An antibody Fv against a gamma-glutamylcyclotransferase family protein

The starting design is an antibody Fv that sits across helices and neighbouring loops of a gamma-glutamylcyclotransferase family protein from the Terrabacteria group. All structures here are computed, and each substitution's effect is inferred from the predicted interface rather than measured.

Target sequence: MERVFVYGTLKRGERNHALVAGRVQRVVPGYAEGFALYHLPAGGERPYAYPAMVRGEGRVYGEVLFLPGEALPLLDALEEEGEEYRRERILVHTEEGPMEAWAYLYLRDLGEALPLPKGVWPP

Starting design: VH: QVQLVQSGAEVKKPGASVKVSCKASGYISSRDFINWVRQAPGQGLEWMGDILFKYGVAQYDKKFQGRVTMTRDTSISTAYMELSRLRSDDTAVYYCARGVIKRKVFDGMDVWGQGTTVTVSS VL: DIQMTQSPSFLSASVGDRVTITCRASQGIGSVLAWYQQKPEKAPKRLIYAASTLQSGVPSRFSGSGSGTEFTLTISSLQPEDFATYYCQQVDSFSPTFGQGTKLEIK

Structure prediction before any mutation:
């Protein structure tokens, strides 16, 4: 059983959640300290908007998905792991207490990204 | 350059199962999905499911859940689709097709197999 | 599931004509749409992805446009080899769904 902190298009109700919805066993809301969140708008080569989380000052809100390890390759494929995002273990604070979870940290230049100082995507 | 070559035509009776193969030549990356799409005579295209080839992780359309199994054998670069409890309305051409995720976007299916005709008749 | 509706289902045209085929999604899909051409007894061939990006090797007379819920495929000057059935597909949401197809015949 793996835990994945999602803060963007993989959250319940967002466009990419369906990629893993059939494998998700639990969803627990939470937040991560020590991260900054950005909005990458649609345009150019990006056909829809999605967020970027990087290490920095701030708090990012999201959800912890509980799913079997076999689902991680699906998420890695979506996130272009090792190229656009990197999967890292982070600490997430939830009502059930702190827990370690995988999260996808943005690797590319933020360029024209819009800061989300409240730590919530979408803006 | 990836090419997909499928197994030959099949004739089956109702209630039987069919297993179609799809052999890939060329490089298959960790982001490559093999999709299965069918087309009944005179009808449009119907997506059945896909499999993330390198890791063997499959996803199925709700219509086929419980009747379809998608697998692969990486040692021979081959994907498989098995459809069970066949009915006459499963008569169709079954295609495999490669799709790739790039920049958090699935761009559709850029390489297609030649198709495999499956006829279900009593 | 997102339903994709193509218009027209059937189109008769002459060589040299400008042809427009439309595709409507039941909910917004951004620009996450592909177009395919299928000739009789052949596998489909992708023409366009991301609504408007032309697949390498596809003639420039093909173009795609649209976002959200309404999309078009345009053939600027129809050639004999363009008589085929055309499908759109949304690839934004699971399950990726096809339109019902548009059969383009010679007049």

Numbering is sequential along each chain. Binder residues are marked VH or VL, and unmarked residues belong to the target. VH Phe33, VH Leu52, VH Tyr55, VH Val57 and VH Ile101 cover a helical patch formed by Pro73, Leu74, Ala77 and Leu78. VH Val105 and VL Val32 rest on Pro47 and Tyr48. Salt bridges join VH Arg31 to Glu83, VH Arg103 to Glu45, VH Lys104 to Glu79 and VL Asp92 to Arg15.

Design 1 combines VH p.Ile101Leu with VL p.Val32Leu and is predicted to improve binding greatly. VH Leu101 lies against Ala77 and Leu78, as isoleucine did. VL Leu32 leaves Pro47 and Tyr48 and only grazes Arg15, while VH Lys104 gains packing against Tyr48. These contacts do not show which substitution matters more. Both are carried forward.

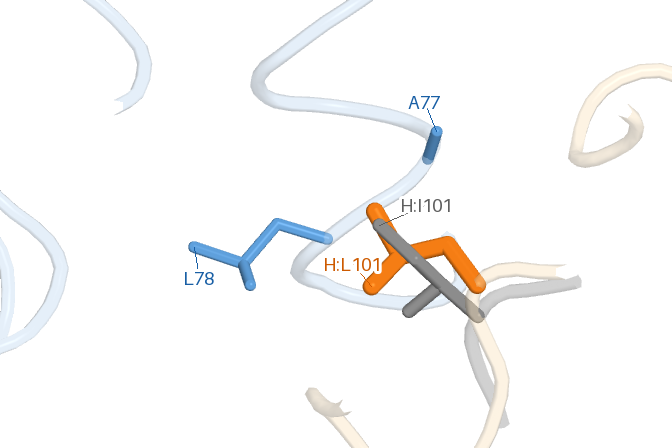
VH p.Ile101Leu beside Ala77 and Leu78, with the old side chain gray, the new one orange and target residues blue. In every panel, a dashed line is a polar contact in that particular model; a bond that most other predictions lack is treated as absent in the text.

Design 2 adds VL p.Asp92Tyr to the best design so far, and the modelled interaction gets weaker. The salt bridge to Arg15 gives way to packing and a backbone hydrogen bond, which apparently do not repay the lost charge pair here. Design 1 stays in place.

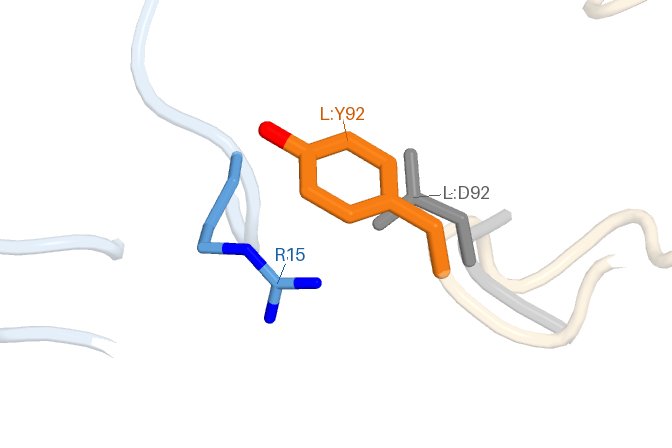
VL p.Asp92Tyr next to the target's Arg15.

Design 3 carries VH p.Leu101Met, VH p.Val105Ala and VL p.Asp92Tyr, and is expected to be a stronger binder. VH Met101 keeps Ala77 and Leu78, and VL Tyr92 meets Arg15 as in design 2. The smaller VH Ala105 nearly lets go of Pro47 and Tyr48, and VL Leu32 settles against them. Since the tyrosine alone was unfavorable, the gain probably involves one or both VH substitutions. All three are kept.

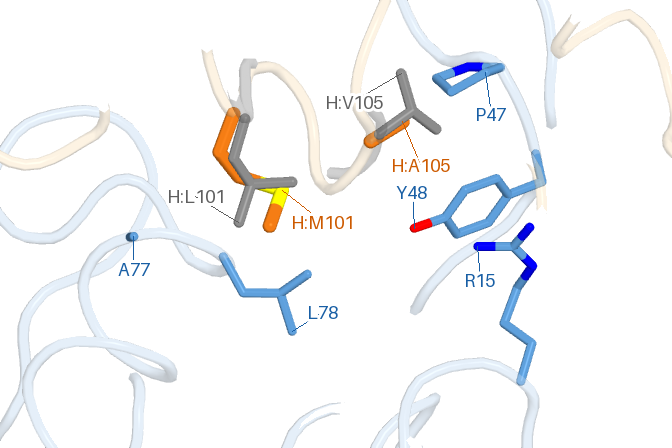
VH p.Leu101Met and VH p.Val105Ala with Arg15, Pro47, Tyr48, Ala77 and Leu78.

Design 4, with VH p.Ser30Ala, VH p.Met101Ile and VL p.Val91Ile, is predicted to be strongly deleterious. VH position 30 still skims Ala77, VL position 91 still lacks a stable contact, and VH Ile101 retains Ala77 and Leu78. Branched isoleucine may fit this helix less well than flexible methionine, but its effect is not isolated. None is retained.

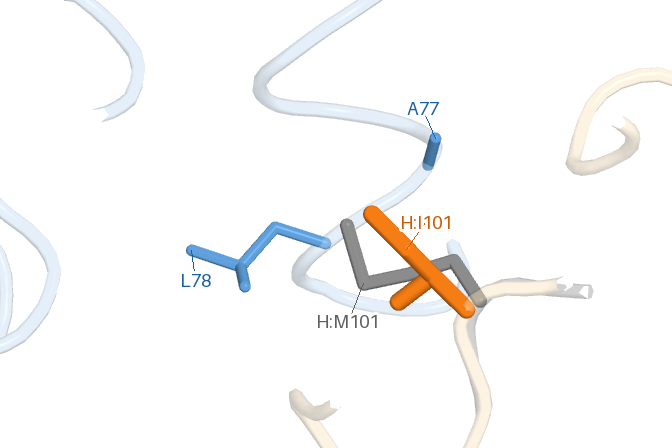
VH p.Met101Ile against Ala77 and Leu78.

In design 5, VH p.Ser30Asp and VH p.Leu52Ile are expected to hurt considerably. VH Asp30 remains at the fringe of Ala77. Where VH Leu52 pressed against Pro73 and Leu74, isoleucine only brushes Pro73 and Ala77. Looser hydrophobic packing is a plausible cause, though the added negative charge could contribute. The pair is dropped.

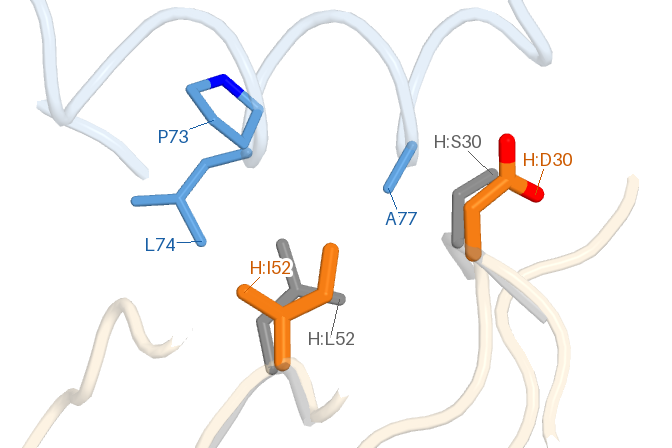
VH p.Leu52Ile and VH p.Ser30Asp near Pro73, Leu74 and Ala77.

Design 6 pairs VH p.Tyr55Glu with VL p.Tyr92Ile, and the modelled interaction gets much weaker. VH Glu55 still touches Pro73, but offers that nonpolar ring a charged neighbour in place of an aromatic one. VL Ile92 stays against Arg15 without the backbone hydrogen bond. Either could be costly, and neither is kept.

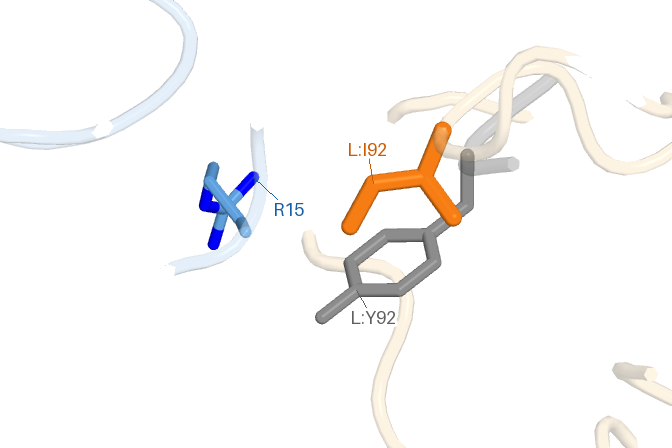
VL p.Tyr92Ile beside Arg15.

Design 7 makes only VL p.Leu32Val, which is predicted to impair binding. Both side chains contact Pro47 and Tyr48, and Arg15 even gains hydrogen bonds elsewhere, so the contacts give no clear explanation. Leucine's longer reach may fill the space better, and it stays.

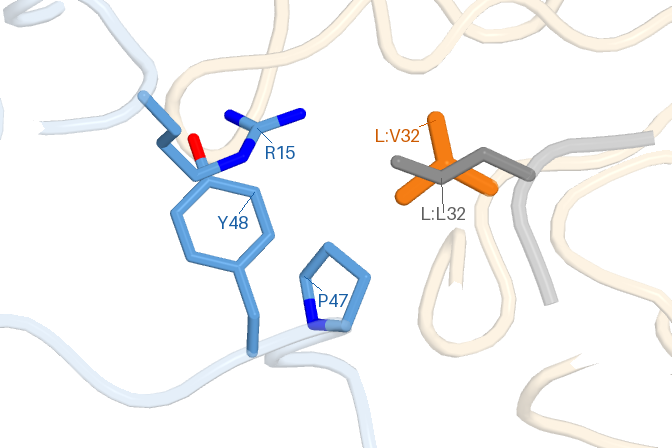
VL p.Leu32Val with Arg15, Pro47 and Tyr48.

Design 8, carrying VH p.Leu52Ile alone, is expected to be a far weaker binder. This time isoleucine keeps both Pro73 and Leu74, which suggests a problem of shape, since it branches closer to the backbone than leucine. This substitution could account for much of the loss in design 5. Leucine is retained.

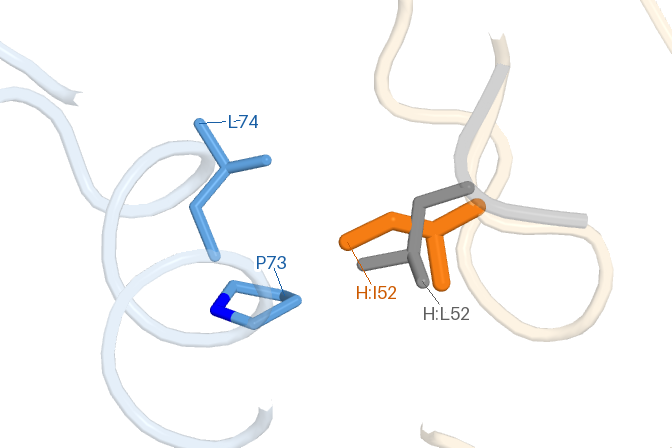
VH p.Leu52Ile against Pro73 and Leu74.

Design 9 introduces VH p.Phe33Arg, VH p.Lys104Arg and VL p.Leu32Ile, together predicted to impair binding severely. VH Phe33 covered Leu74 and Ala77, whereas arginine scarcely reaches Leu19 and Leu74, and VH Met101 loses Ala77 too. VH Arg104 keeps the Glu79 salt bridge and adds a hydrogen bond to Thr9, but stops packing against Tyr48. VL Ile32 keeps leucine's partners. Putting charge on the hydrophobic patch is a likely but unproven cause. The set is discarded.

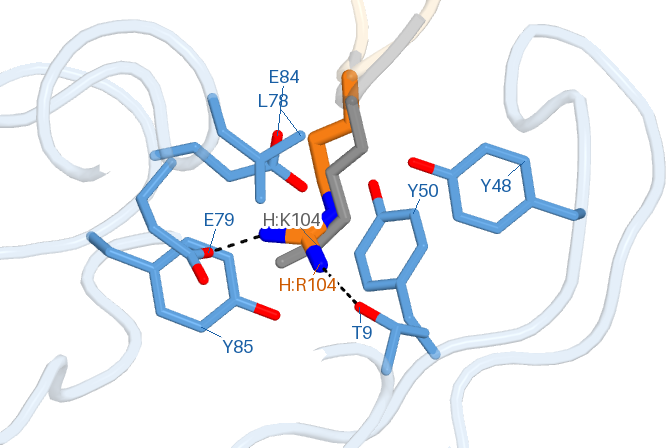
VH p.Lys104Arg among Thr9, Tyr48, Tyr50, Leu78, Glu79 and Tyr85.

With VH p.Met101Ile, VL p.Val91Ser and VL p.Ser95Leu, design 10 has a much weaker modelled interaction. Neither VL position holds a stable target contact before or after, and VH Ile101 still meets Ala77 and Leu78. Elsewhere, packing is lost between VH Lys104 and Tyr48 and between VL Phe94 and Ala18. The isoleucine shared with design 4 is suspect, although indirect VL effects are possible. Design 3 remains the best design so far.

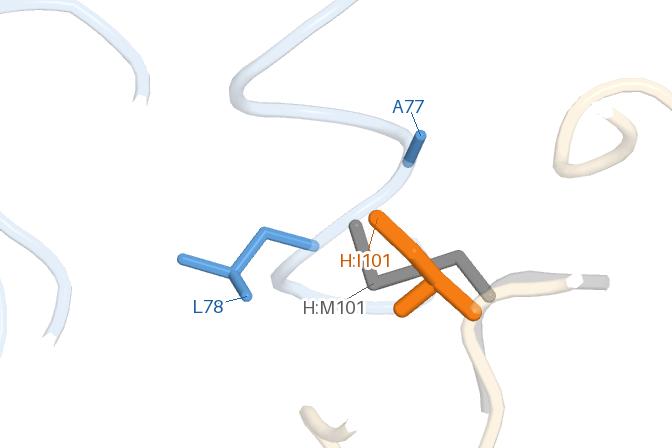
VH p.Met101Ile beside Ala77 and Leu78.

Design 11 makes VH p.Asp107Tyr, which is predicted to be beneficial. Aspartate had no lasting contact with the target, while tyrosine lightly touches Glu45 and Pro47. The gain may come from that added surface or from removing a negative charge near an acidic loop. This becomes the best design so far.

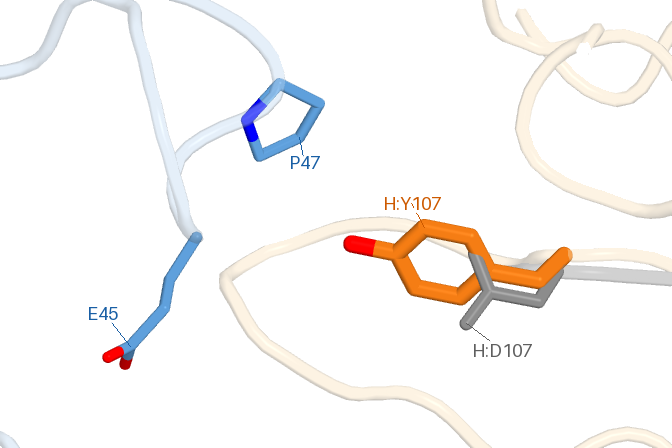
VH p.Asp107Tyr near Glu45 and Pro47.

Design 12 brings together VH p.Leu52Asp, VH p.Ala58Gln and VH p.Lys104Leu, which are expected to hurt greatly. The binder cannot be placed reliably, so its new contacts are unknown. Previously, VH Leu52 covered Pro73 and Leu74, VH Ala58 made a backbone hydrogen bond to Arg23, and VH Lys104 paired with Glu79. Charging a hydrophobic contact while removing a salt bridge could plausibly disrupt the interface. All three are set aside.

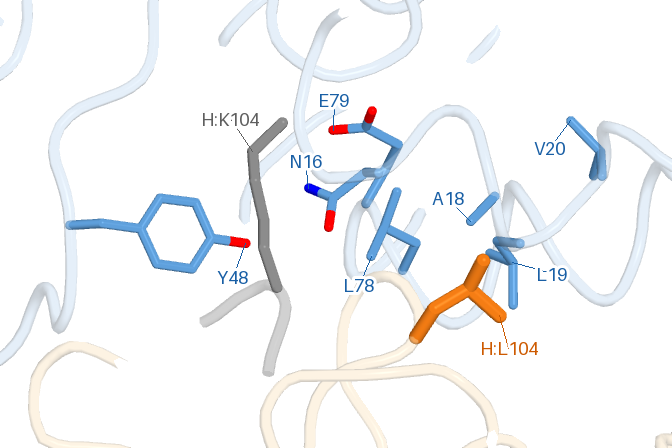
VH p.Lys104Leu, superimposed on the earlier design's pose, near Tyr48, Leu78 and Glu79.

In design 13, VH p.Val57Ala, VH p.Arg103Glu and VH p.Tyr107Ile are predicted to be highly deleterious. VH Arg103 formed salt bridges with Glu45 and Glu84. Glutamate gains one with Arg108 and a hydrogen bond to Tyr50, but faces the like charges of Glu45, Glu80 and Glu84. VH Ala57 keeps Leu74, VH Ile107 loses tyrosine's light contacts, and VH Lys104 slips from Leu78 and Tyr85. Repulsion probably contributes, though the effects cannot be separated. None is carried forward.

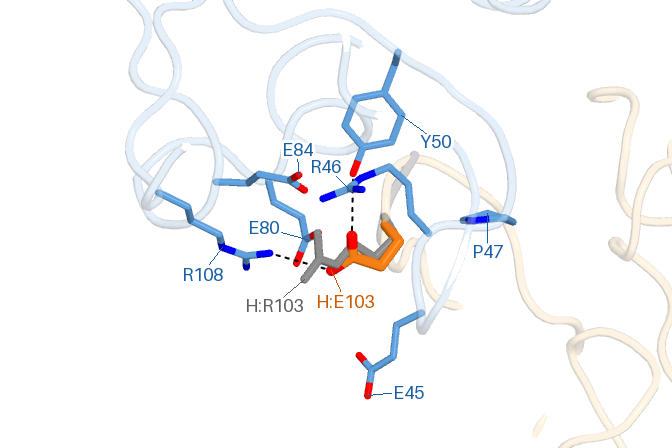
VH p.Arg103Glu among Glu45, Tyr50, Glu80, Glu84 and Arg108.

Design 14 contains just VH p.Lys104Val, and the modelled interaction weakens sharply. Valine preserves the backbone hydrogen bond to Tyr48 and packing against Tyr48, Tyr50 and Leu78. However, it loses Tyr85 and touches Glu79 without a salt bridge. The site appears to need length and positive charge, and lysine stays.

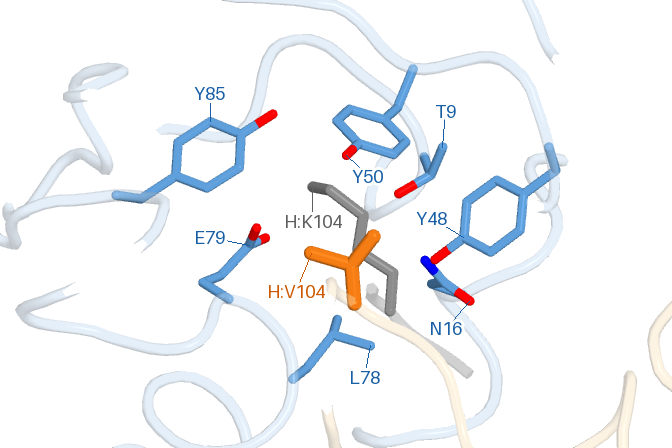
VH p.Lys104Val with Tyr48, Tyr50, Leu78, Glu79 and Tyr85.

Design 15 makes VL p.Tyr92Phe, predicted to be neutral. In the best design so far, tyrosine simply lies against Arg15, and phenylalanine does likewise, so the hydroxyl seems dispensable. Tyrosine is retained.

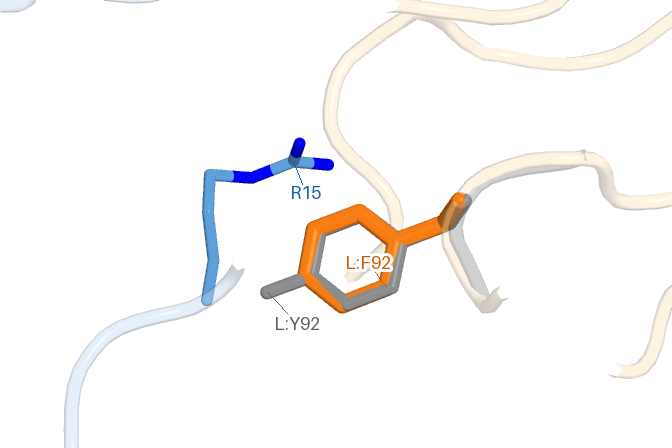
VL p.Tyr92Phe alongside Arg15.

Design 16 combines VH p.Tyr55Leu with VH p.Lys102Arg and is expected to be a weaker binder. VH Leu55 maintains contact with Pro73, while VH Arg102 exchanges lysine's faint touch on Glu80 for a salt bridge to Glu45. Losing the aromatic ring may outweigh that new pair, but neither substitution is tested alone. Both are dropped.

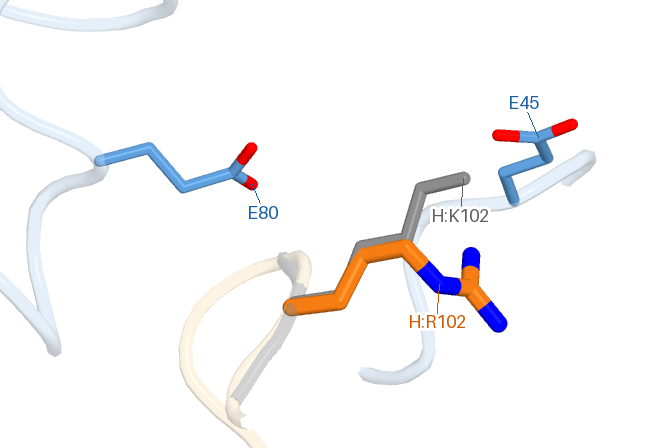
VH p.Lys102Arg near Glu45 and Glu80.

The best design overall is design 11, predicted to bind far more strongly than the start, with a confidently modelled interface. It carries VH p.Ile101Met, VH p.Val105Ala, VH p.Asp107Tyr, VL p.Val32Leu and VL p.Asp92Tyr.

Final design: VH: QVQLVQSGAEVKKPGASVKVSCKASGYISSRDFINWVRQAPGQGLEWMGDILFKYGVAQYDKKFQGRVTMTRDTSISTAYMELSRLRSDDTAVYYCARGVMKRKAFYGMDVWGQGTTVTVSS VL: DIQMTQSPSFLSASVGDRVTITCRASQGIGSLLAWYQQKPEKAPKRLIYAASTLQSGVPSRFSGSGSGTEFTLTISSLQPEDFATYYCQQVYSFSPTFGQGTKLEIK

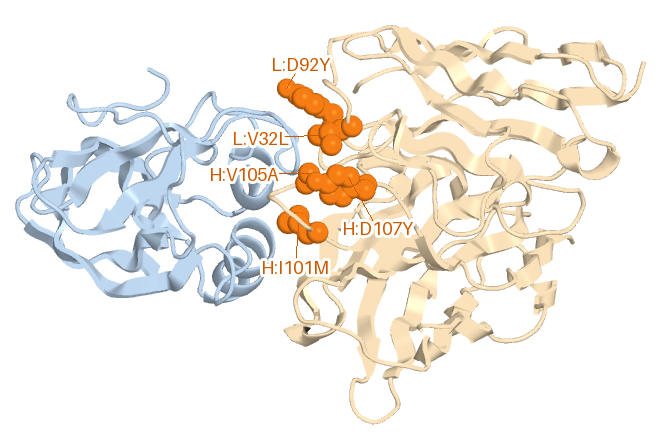
The whole final complex, with the target pale blue, the binder pale orange and side chains that differ from the start as orange spheres.

The predictions favor closely fitted hydrophobic side chains over the helix from Pro73 to Leu78. The evidence is clearest for VH Leu52, while support for VH Phe33, VH Tyr55 and VH Met101 comes from combined substitutions. They also favor long, positive side chains facing the target's glutamates, especially VH Lys104 at Glu79 and probably VH Arg103. Along the loop from Glu45 to Tyr48, they prefer VL Leu32 and VH Tyr107, and accommodate the small VH Ala105. Tyrosine and phenylalanine serve about equally at VL position 92 against Arg15, although a ring is not shown to beat aspartate on its own. They argue against isoleucine at VH position 52 and valine at VH position 104 and, more tentatively, against isoleucine at VH position 101, charges on the hydrophobic patch and acidic side chains near the target's glutamates.